# Mutating a nanobody against 3-hydroxyacyl-CoA dehydrogenase

The target is 3-hydroxyacyl-CoA dehydrogenase from *Actinomadura namibiensis*.

Target sequence: MPVERAARLPESVTVVDALAEFDEHCPPGTVIATNTSALPVDHLAAALTRHPERFLGAHFFFPAPREPLCEMQRGSATAAWALRGARDVIESWGMRCLVIDGTVAGSVASRLFGVLVAEAMRLRGAGAATAEDIDLLCEQGLGQAMGPLRSMELIGRDTVLRAMRHGGLRP

Starting nanobody, numbered sequentially along the chain: QVQLQESGGGLVEAGGSLRLSCLGSGLTFGIQAMGWFRQAPGKEREFVASIIRSDGNTNYADSVKGRFTISRDNAKNTVYLQMSSLKPEDTAVYYCAGFLPYGFIVWGQGTQVTVSS

This is the structural model for those sequences.
Amino acid sequence: MPVERAARLPESVTVVDALAEFDEHCPPGTVIATNTSALPVDHLAAALTRHPERFLGAHFFFPAPREPLCEMQRGSATAAWALRGARDVIESWGMRCLVIDGTVAGSVASRLFGVLVAEAMRLRGAGAATAEDIDLLCEQGLGQAMGPLRSMELIGRDTVLRAMRHGGLRP
Amino acid sequence: QVQLQESGGGLVEAGGSLRLSCLGSGLTFGIQAMGWFRQAPGKEREFVASIIRSDGNTNYADSVKGRFTISRDNAKNTVYLQMSSLKPEDTAVYYCAGFLPYGFIVWGQGTQVTVSS
């Protein structure tokens, strides 16, 4: 169902609604796509909807100059028509879709980012390097476009920490 | 933290035009793409348009193709949605979205567009 992001709430749930054209060409119903990060799709479906067959996760990436990418997370109950319909719509936006088994993890990319941030925070807390130097090593030594601690500032510290905790990581 | 603020909404007659603005603040150079979504009362939030930061490529929902144009002014950290040939069905709260690394999205607070017949 529609999810609103309240300004000061600790969670944001984003819904990419089923498009009207999608419903005309598939069994009746609205596809609900959530952008919520670390939790398995089935946990989110149980909390957010009574119709898990129409529920999936979606995360969008624009890795210039490479083709835009959507990570689609299928839940155990996600119906084939919902997945196909959502895929068709998202691909019509010029994006390449990857279907991920969301029953094991929410978002592969978010989970990997969470591990990187957790280790960066641990190394900083242990006094191994400053936040600036950790980001510099990741950017120039590992080739990342933006270091993990700077990325956390961009996204929002509370948002990243919440995603990490839901994925079982401790900062 | 990146923040987005929409403006330019209002009341307009069917067939009319309106331009929405979305001003970004914070670490806006990290935003990979910007988009507009809308939510009518009692309905789900739906995609309207997007623009990729690096190359300016755009995408539109079929329902708005040919009527709406998304554009950007990187020097002002602003993205625009030019809406023309407006219909009552376009009535909604319009939200600006910023697509961040690792699949995160930042949302604005929304601006109301009301199209009277």

Nothing here is measured: every structure and every change in binding is a model's prediction.

## Glutamine 32 to methionine, alanine 33 to methionine

With these mutations, predicted binding falls far below that of the starting design, our first baseline. Both original CDR1 residues rest against target Phe62, and Gln32 hydrogen-bonds to its backbone. The mutant has no reliable pose. Methionine cannot replace that bond and may crowd position 33.

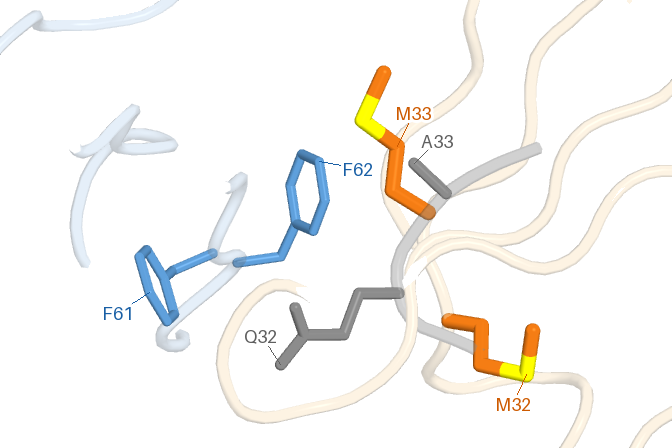
Methionines 32 and 33 near target Phe61 and Phe62, with old side chains gray, new ones orange and target residues blue. Throughout, dashed lines are the polar contacts of just the one model drawn; only those that persist from model to model count as bonds in the text.

## Leucine 27 to phenylalanine, tyrosine 102 to phenylalanine

The predicted consequence for complex formation is a loss. Binder Leu27 lies against target Glu153 and Leu154, whereas phenylalanine only grazes Arg150 and Leu154. In CDR3, Phe102 keeps tyrosine's contacts with target Phe113 and Ser151. Looser packing at 27 or the missing hydroxyl at 102 could be responsible.

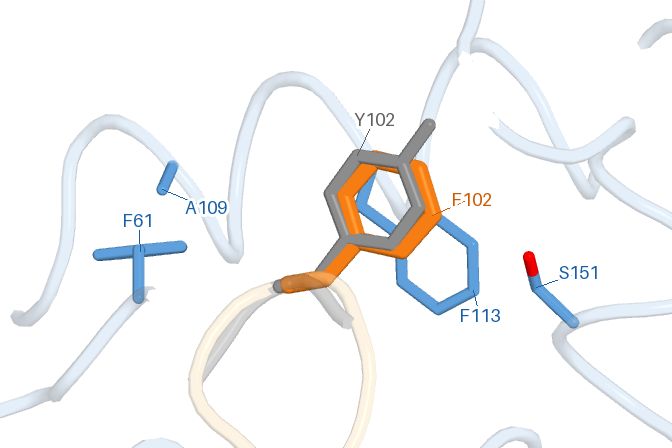
Tyrosine 102 to phenylalanine, beside target Phe113 and Ser151.

## Glutamine 32 to alanine, tyrosine 102 to phenylalanine

In modelled binding, this pair is a step backward. Binder Ala32 still touches target Phe62 but loses the hydrogen bond, while Phe102 keeps its neighbors. The pose shifts, and binder Phe29 leaves target Met146. Both mutations remove polar groups, and either loss may matter.

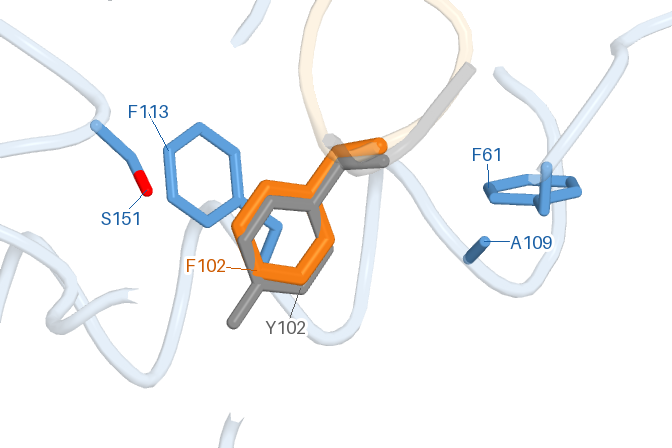
Tyrosine 102 to phenylalanine, with target Phe61, Ala109, Phe113 and Ser151.

## Leucine 27 to asparagine, tyrosine 102 to leucine

The computed verdict on this mutant is a severely impaired binder, with no dependable placement on the target. Polar asparagine probably suits target Leu154 poorly, and leucine has no aromatic ring to offer target Phe113.

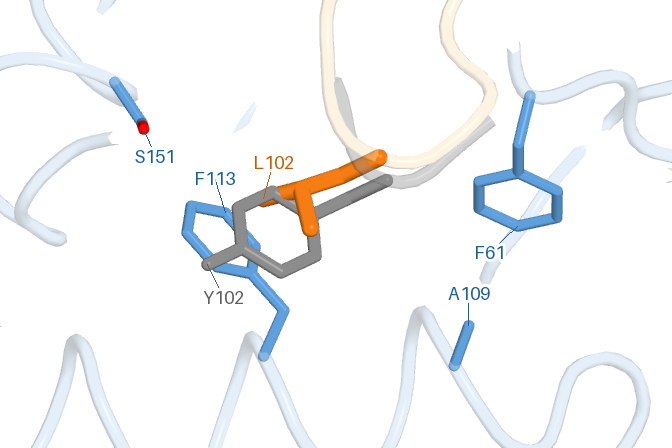
Tyrosine 102 to leucine, near target Phe113 and Ser151.

## Phenylalanine 29 to tyrosine, glutamine 32 to glutamate, tyrosine 102 to aspartate

As for this trio, the nanobody is predicted to end up binding worse. Its Tyr29 keeps target Met146 and adds Arg150, and its Glu32 preserves the bond to the target backbone. Binder Asp102, however, loses target Ser151 and sets a charge against Phe113, which may outweigh the added packing.

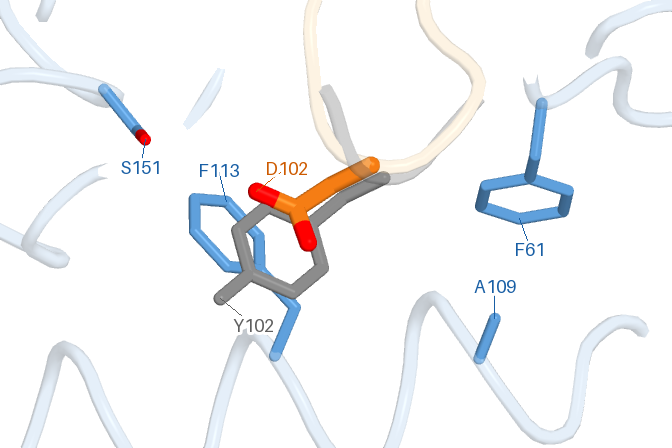
Tyrosine 102 to aspartate, with target Phe113 and Ser151.

## Phenylalanine 29 to serine, glutamine 32 to arginine, phenylalanine 104 to leucine

These mutations are expected to make binding far inferior to the baseline's, and no trustworthy pose emerges. Binder Phe104 normally nestles among target Ser37, Phe113, Ile155, Thr159 and Ala163. Leucine may underfill that pocket, though losing the ring at 29 or adding a long, charged side chain at 32 could also hurt.

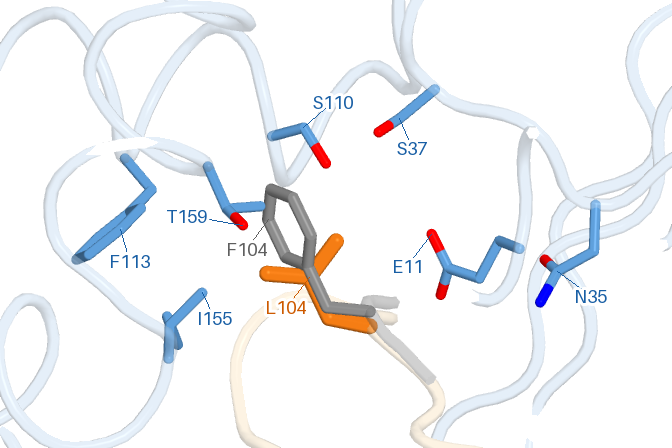
Phenylalanine 104 to leucine, among target Ser37, Phe113, Ile155 and Thr159.

## Isoleucine 52 to leucine, proline 101 to alanine, glycine 103 to arginine

If these mutations are introduced, predicted binding is greatly impaired and the pose becomes uncertain. In the baseline, binder Ile52 touches target Phe62, Pro101 touches target Leu154, and the Gly103 backbone hydrogen-bonds to target Asn35. Glycine lets chains approach closely, so arginine may simply not fit.

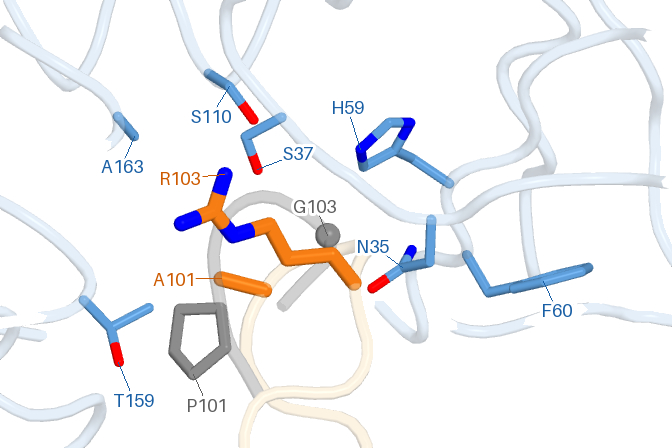
Glycine 103 to arginine and proline 101 to alanine, laid onto the baseline pose near target Asn35 and Phe60.

## Proline 101 to aspartate, isoleucine 105 to phenylalanine

The modelled consequence is a large loss of binding, with no convincing complex. Aspartate trades a rigid, nonpolar ring for a charge beside target Leu154. Phenylalanine may be too bulky where binder Ile105 meets target Asn35.

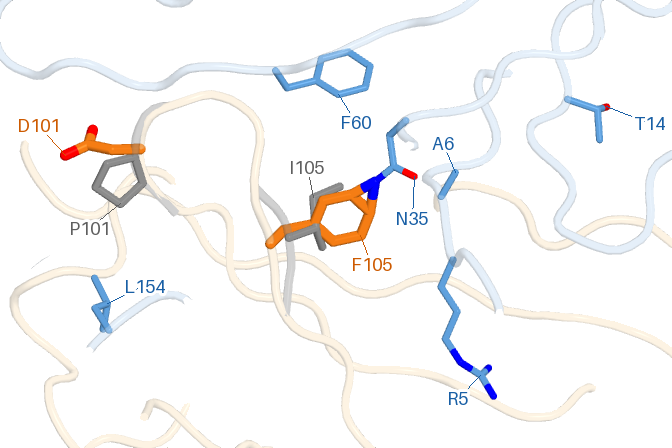
Isoleucine 105 to phenylalanine and proline 101 to aspartate, with target Asn35, Phe60 and Leu154.

## Tyrosine 102 to glycine, glycine 103 to arginine

For predicted binding, this is a long step backward, and the nanobody cannot be placed reliably. The pair plausibly leaves a hole beside target Phe113 while crowding the approach to target Asn35.

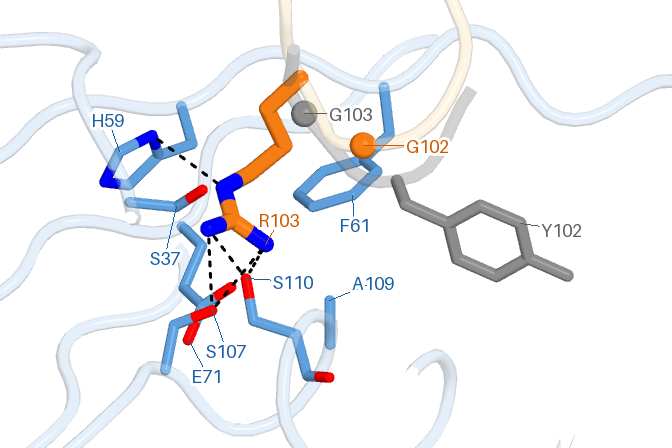
Glycine 103 to arginine and tyrosine 102 to glycine, near target Ser37, His59 and Phe61.

## Glycine 103 to arginine, phenylalanine 104 to asparagine

The verdict here is a far weaker predicted binder, again without a settled pose. Besides any crowding from arginine, small, polar asparagine is probably a poor substitute for the ring against target Phe113 and Ile155.

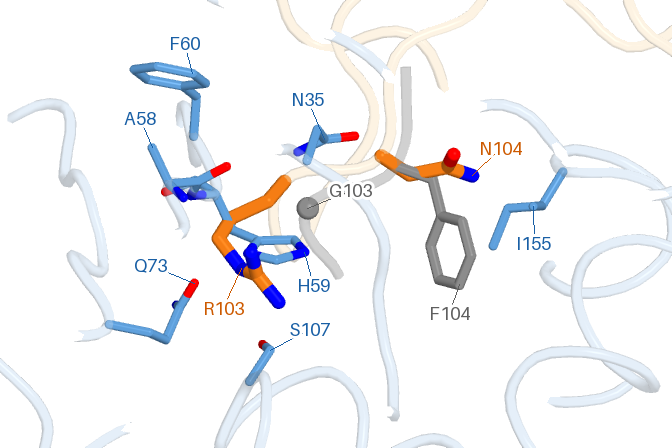
Phenylalanine 104 to asparagine and glycine 103 to arginine, overlaid on the baseline pose near target Asn35 and Ile155.

## Glycine 30 to threonine, tyrosine 102 to leucine

With this pair, the nanobody is computed to bind far worse, and its position is unresolved. Binder Gly30 only brushes target Met146 and Leu154, so its contacts explain little. Threonine might distort CDR1, or the lost ring at 102 might be to blame.

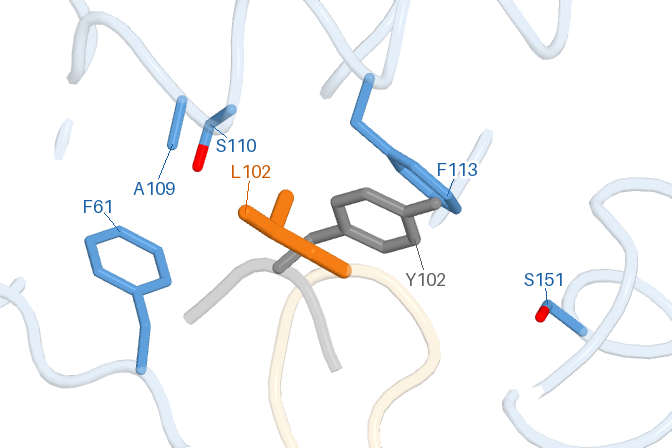
Tyrosine 102 to leucine, with target Ser110, Phe113 and Ser151.

## Asparagine 57 to arginine, asparagine 59 to leucine, leucine 100 to threonine

These mutations are predicted to make binding far superior, and all three carry forward into a new baseline.

In CDR2, Asn57 has no consistent partner, but arginine reaches the backbone of target Pro65 and Arg66 and forms hydrogen bonds. Binder Asn59 touches target Trp93 and bonds to its backbone. Leucine gives up that bond to nestle among target Phe62, Pro68, Trp93, Gly94 and Met95, a largely nonpolar patch that probably suits it better. Binder Thr100 keeps leucine's contacts with target Leu154 and Ile155.

The pose also shifts. Binder Ile31, Ser50 and Lys65 gain contacts with target Leu154, Phe62 and Ser92, respectively, while binder Gln1 and Val2 lose their backbone bonds. No single mutation can take the credit.

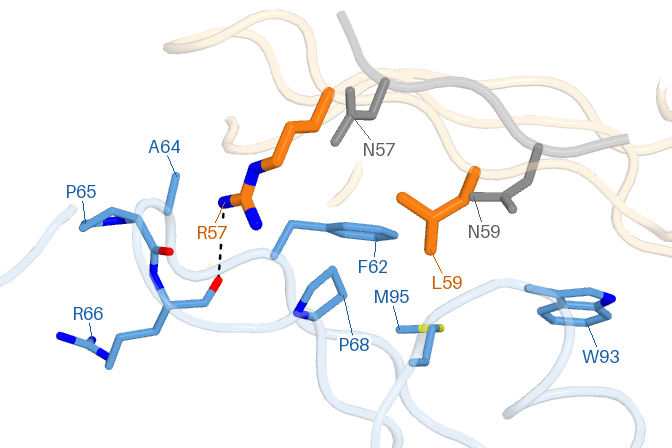
Asparagine 59 to leucine and asparagine 57 to arginine, with target Pro65, Arg66, Pro68, Trp93 and Met95.

## Isoleucine 52 to glycine, proline 101 to valine, glycine 103 to tryptophan

Introduce these into the new baseline, and predicted binding drops sharply, leaving no credible pose. Glycine removes a side chain from target Phe62, and valine replaces a proline that now rests on target Ala145. Tryptophan, like arginine, may be too large for position 103.

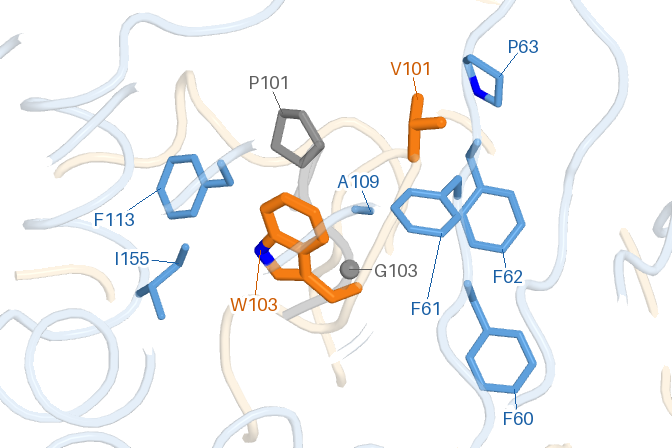
Glycine 103 to tryptophan and proline 101 to valine, laid onto the baseline pose near target Phe60, Phe61 and Phe113.

## Aspartate 55 to glutamate, arginine 57 to lysine, tyrosine 102 to lysine

The computed consequence is a heavy loss of binding. Binder Glu55 makes firmer contact with target Ala64, but Lys57 loses arginine's hydrogen bonds and merely skims target Pro68. Binder Lys102 keeps target Phe113 while losing Ser151 and the bond that tyrosine makes to the Met146 backbone in this baseline. Restored backbone bonds at the nanobody's N-terminus apparently cannot compensate.

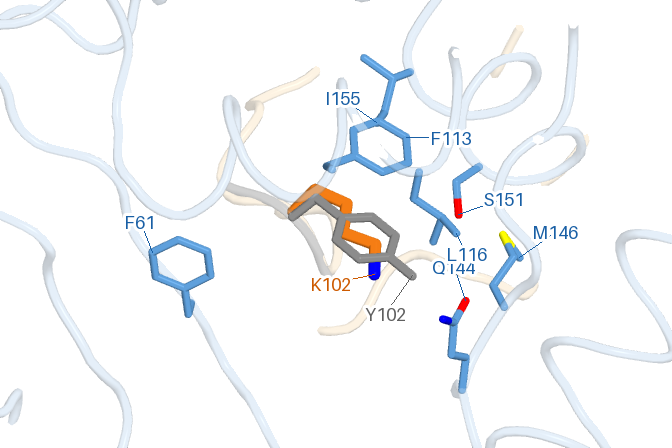
Tyrosine 102 to lysine, with target Phe113, Met146 and Ser151.

## Isoleucine 31 to leucine, aspartate 55 to asparagine

In predicted binding, this pair is an improvement over the baseline, and both mutations are kept. Binder Leu31 touches target Leu154 as isoleucine does, and Asn55, like aspartate, hardly reaches target Ala64.

Elsewhere, binder Leu27 regains target Glu153 and Leu154, and Gln1 regains target Gly156. Binder Arg57 loses its bonds to target Pro65 and Arg66, and Val106 leaves target Leu154. CDR1 may settle more comfortably, but the contacts give no clear explanation.

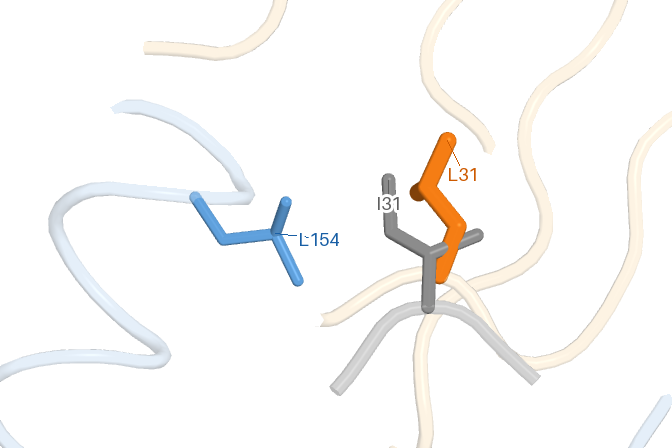
Isoleucine 31 to leucine, beside target Leu154.

## The resulting design

This last mutant is the best overall, with a confidently modelled interface and far better predicted binding than the start. It carries isoleucine 31 to leucine, aspartate 55 to asparagine, asparagine 57 to arginine, asparagine 59 to leucine and leucine 100 to threonine.

Final sequence: QVQLQESGGGLVEAGGSLRLSCLGSGLTFGLQAMGWFRQAPGKEREFVASIIRSNGRTLYADSVKGRFTISRDNAKNTVYLQMSSLKPEDTAVYYCAGFTPYGFIVWGQGTQVTVSS

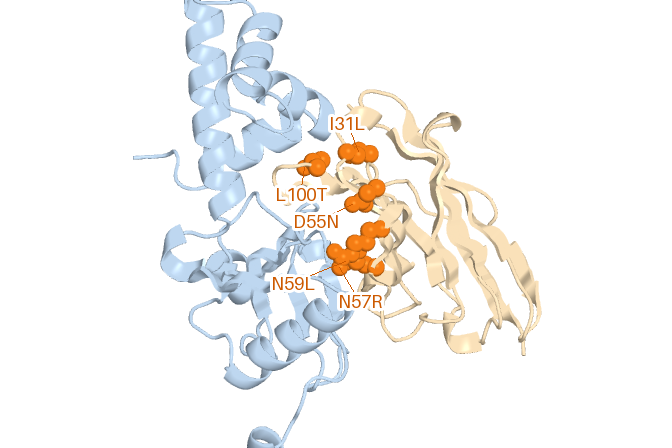
The final complex, with the target pale blue, the binder pale orange and mutated side chains as orange spheres.

## What this target wants

The predictions favor nonpolar side chains around target Phe62 and Trp93. Binder Ala33, Phe47, Ile52, Leu59 and Phe99 cover this region, while Gln32 bonds to the target backbone. Arginine at 57 accompanies the largest gain, but its bonding partner changes to target Gly94 in the final design, so no particular bond there looks essential.

In CDR3, they favor aromatic Tyr102 and Phe104 against target Phe113, with tiny Gly103 between them bonding to target Asn35. Nearby, target Leu154 takes aliphatic partners in binder Val2, Leu27 and Leu31, and accepts Thr100.

They argue against bulk at binder position 103 and against replacing Gln32, Pro101, Tyr102 or Phe104. Every mutant that does so fares worse, although each carries several mutations, so the blame at any one position remains an inference.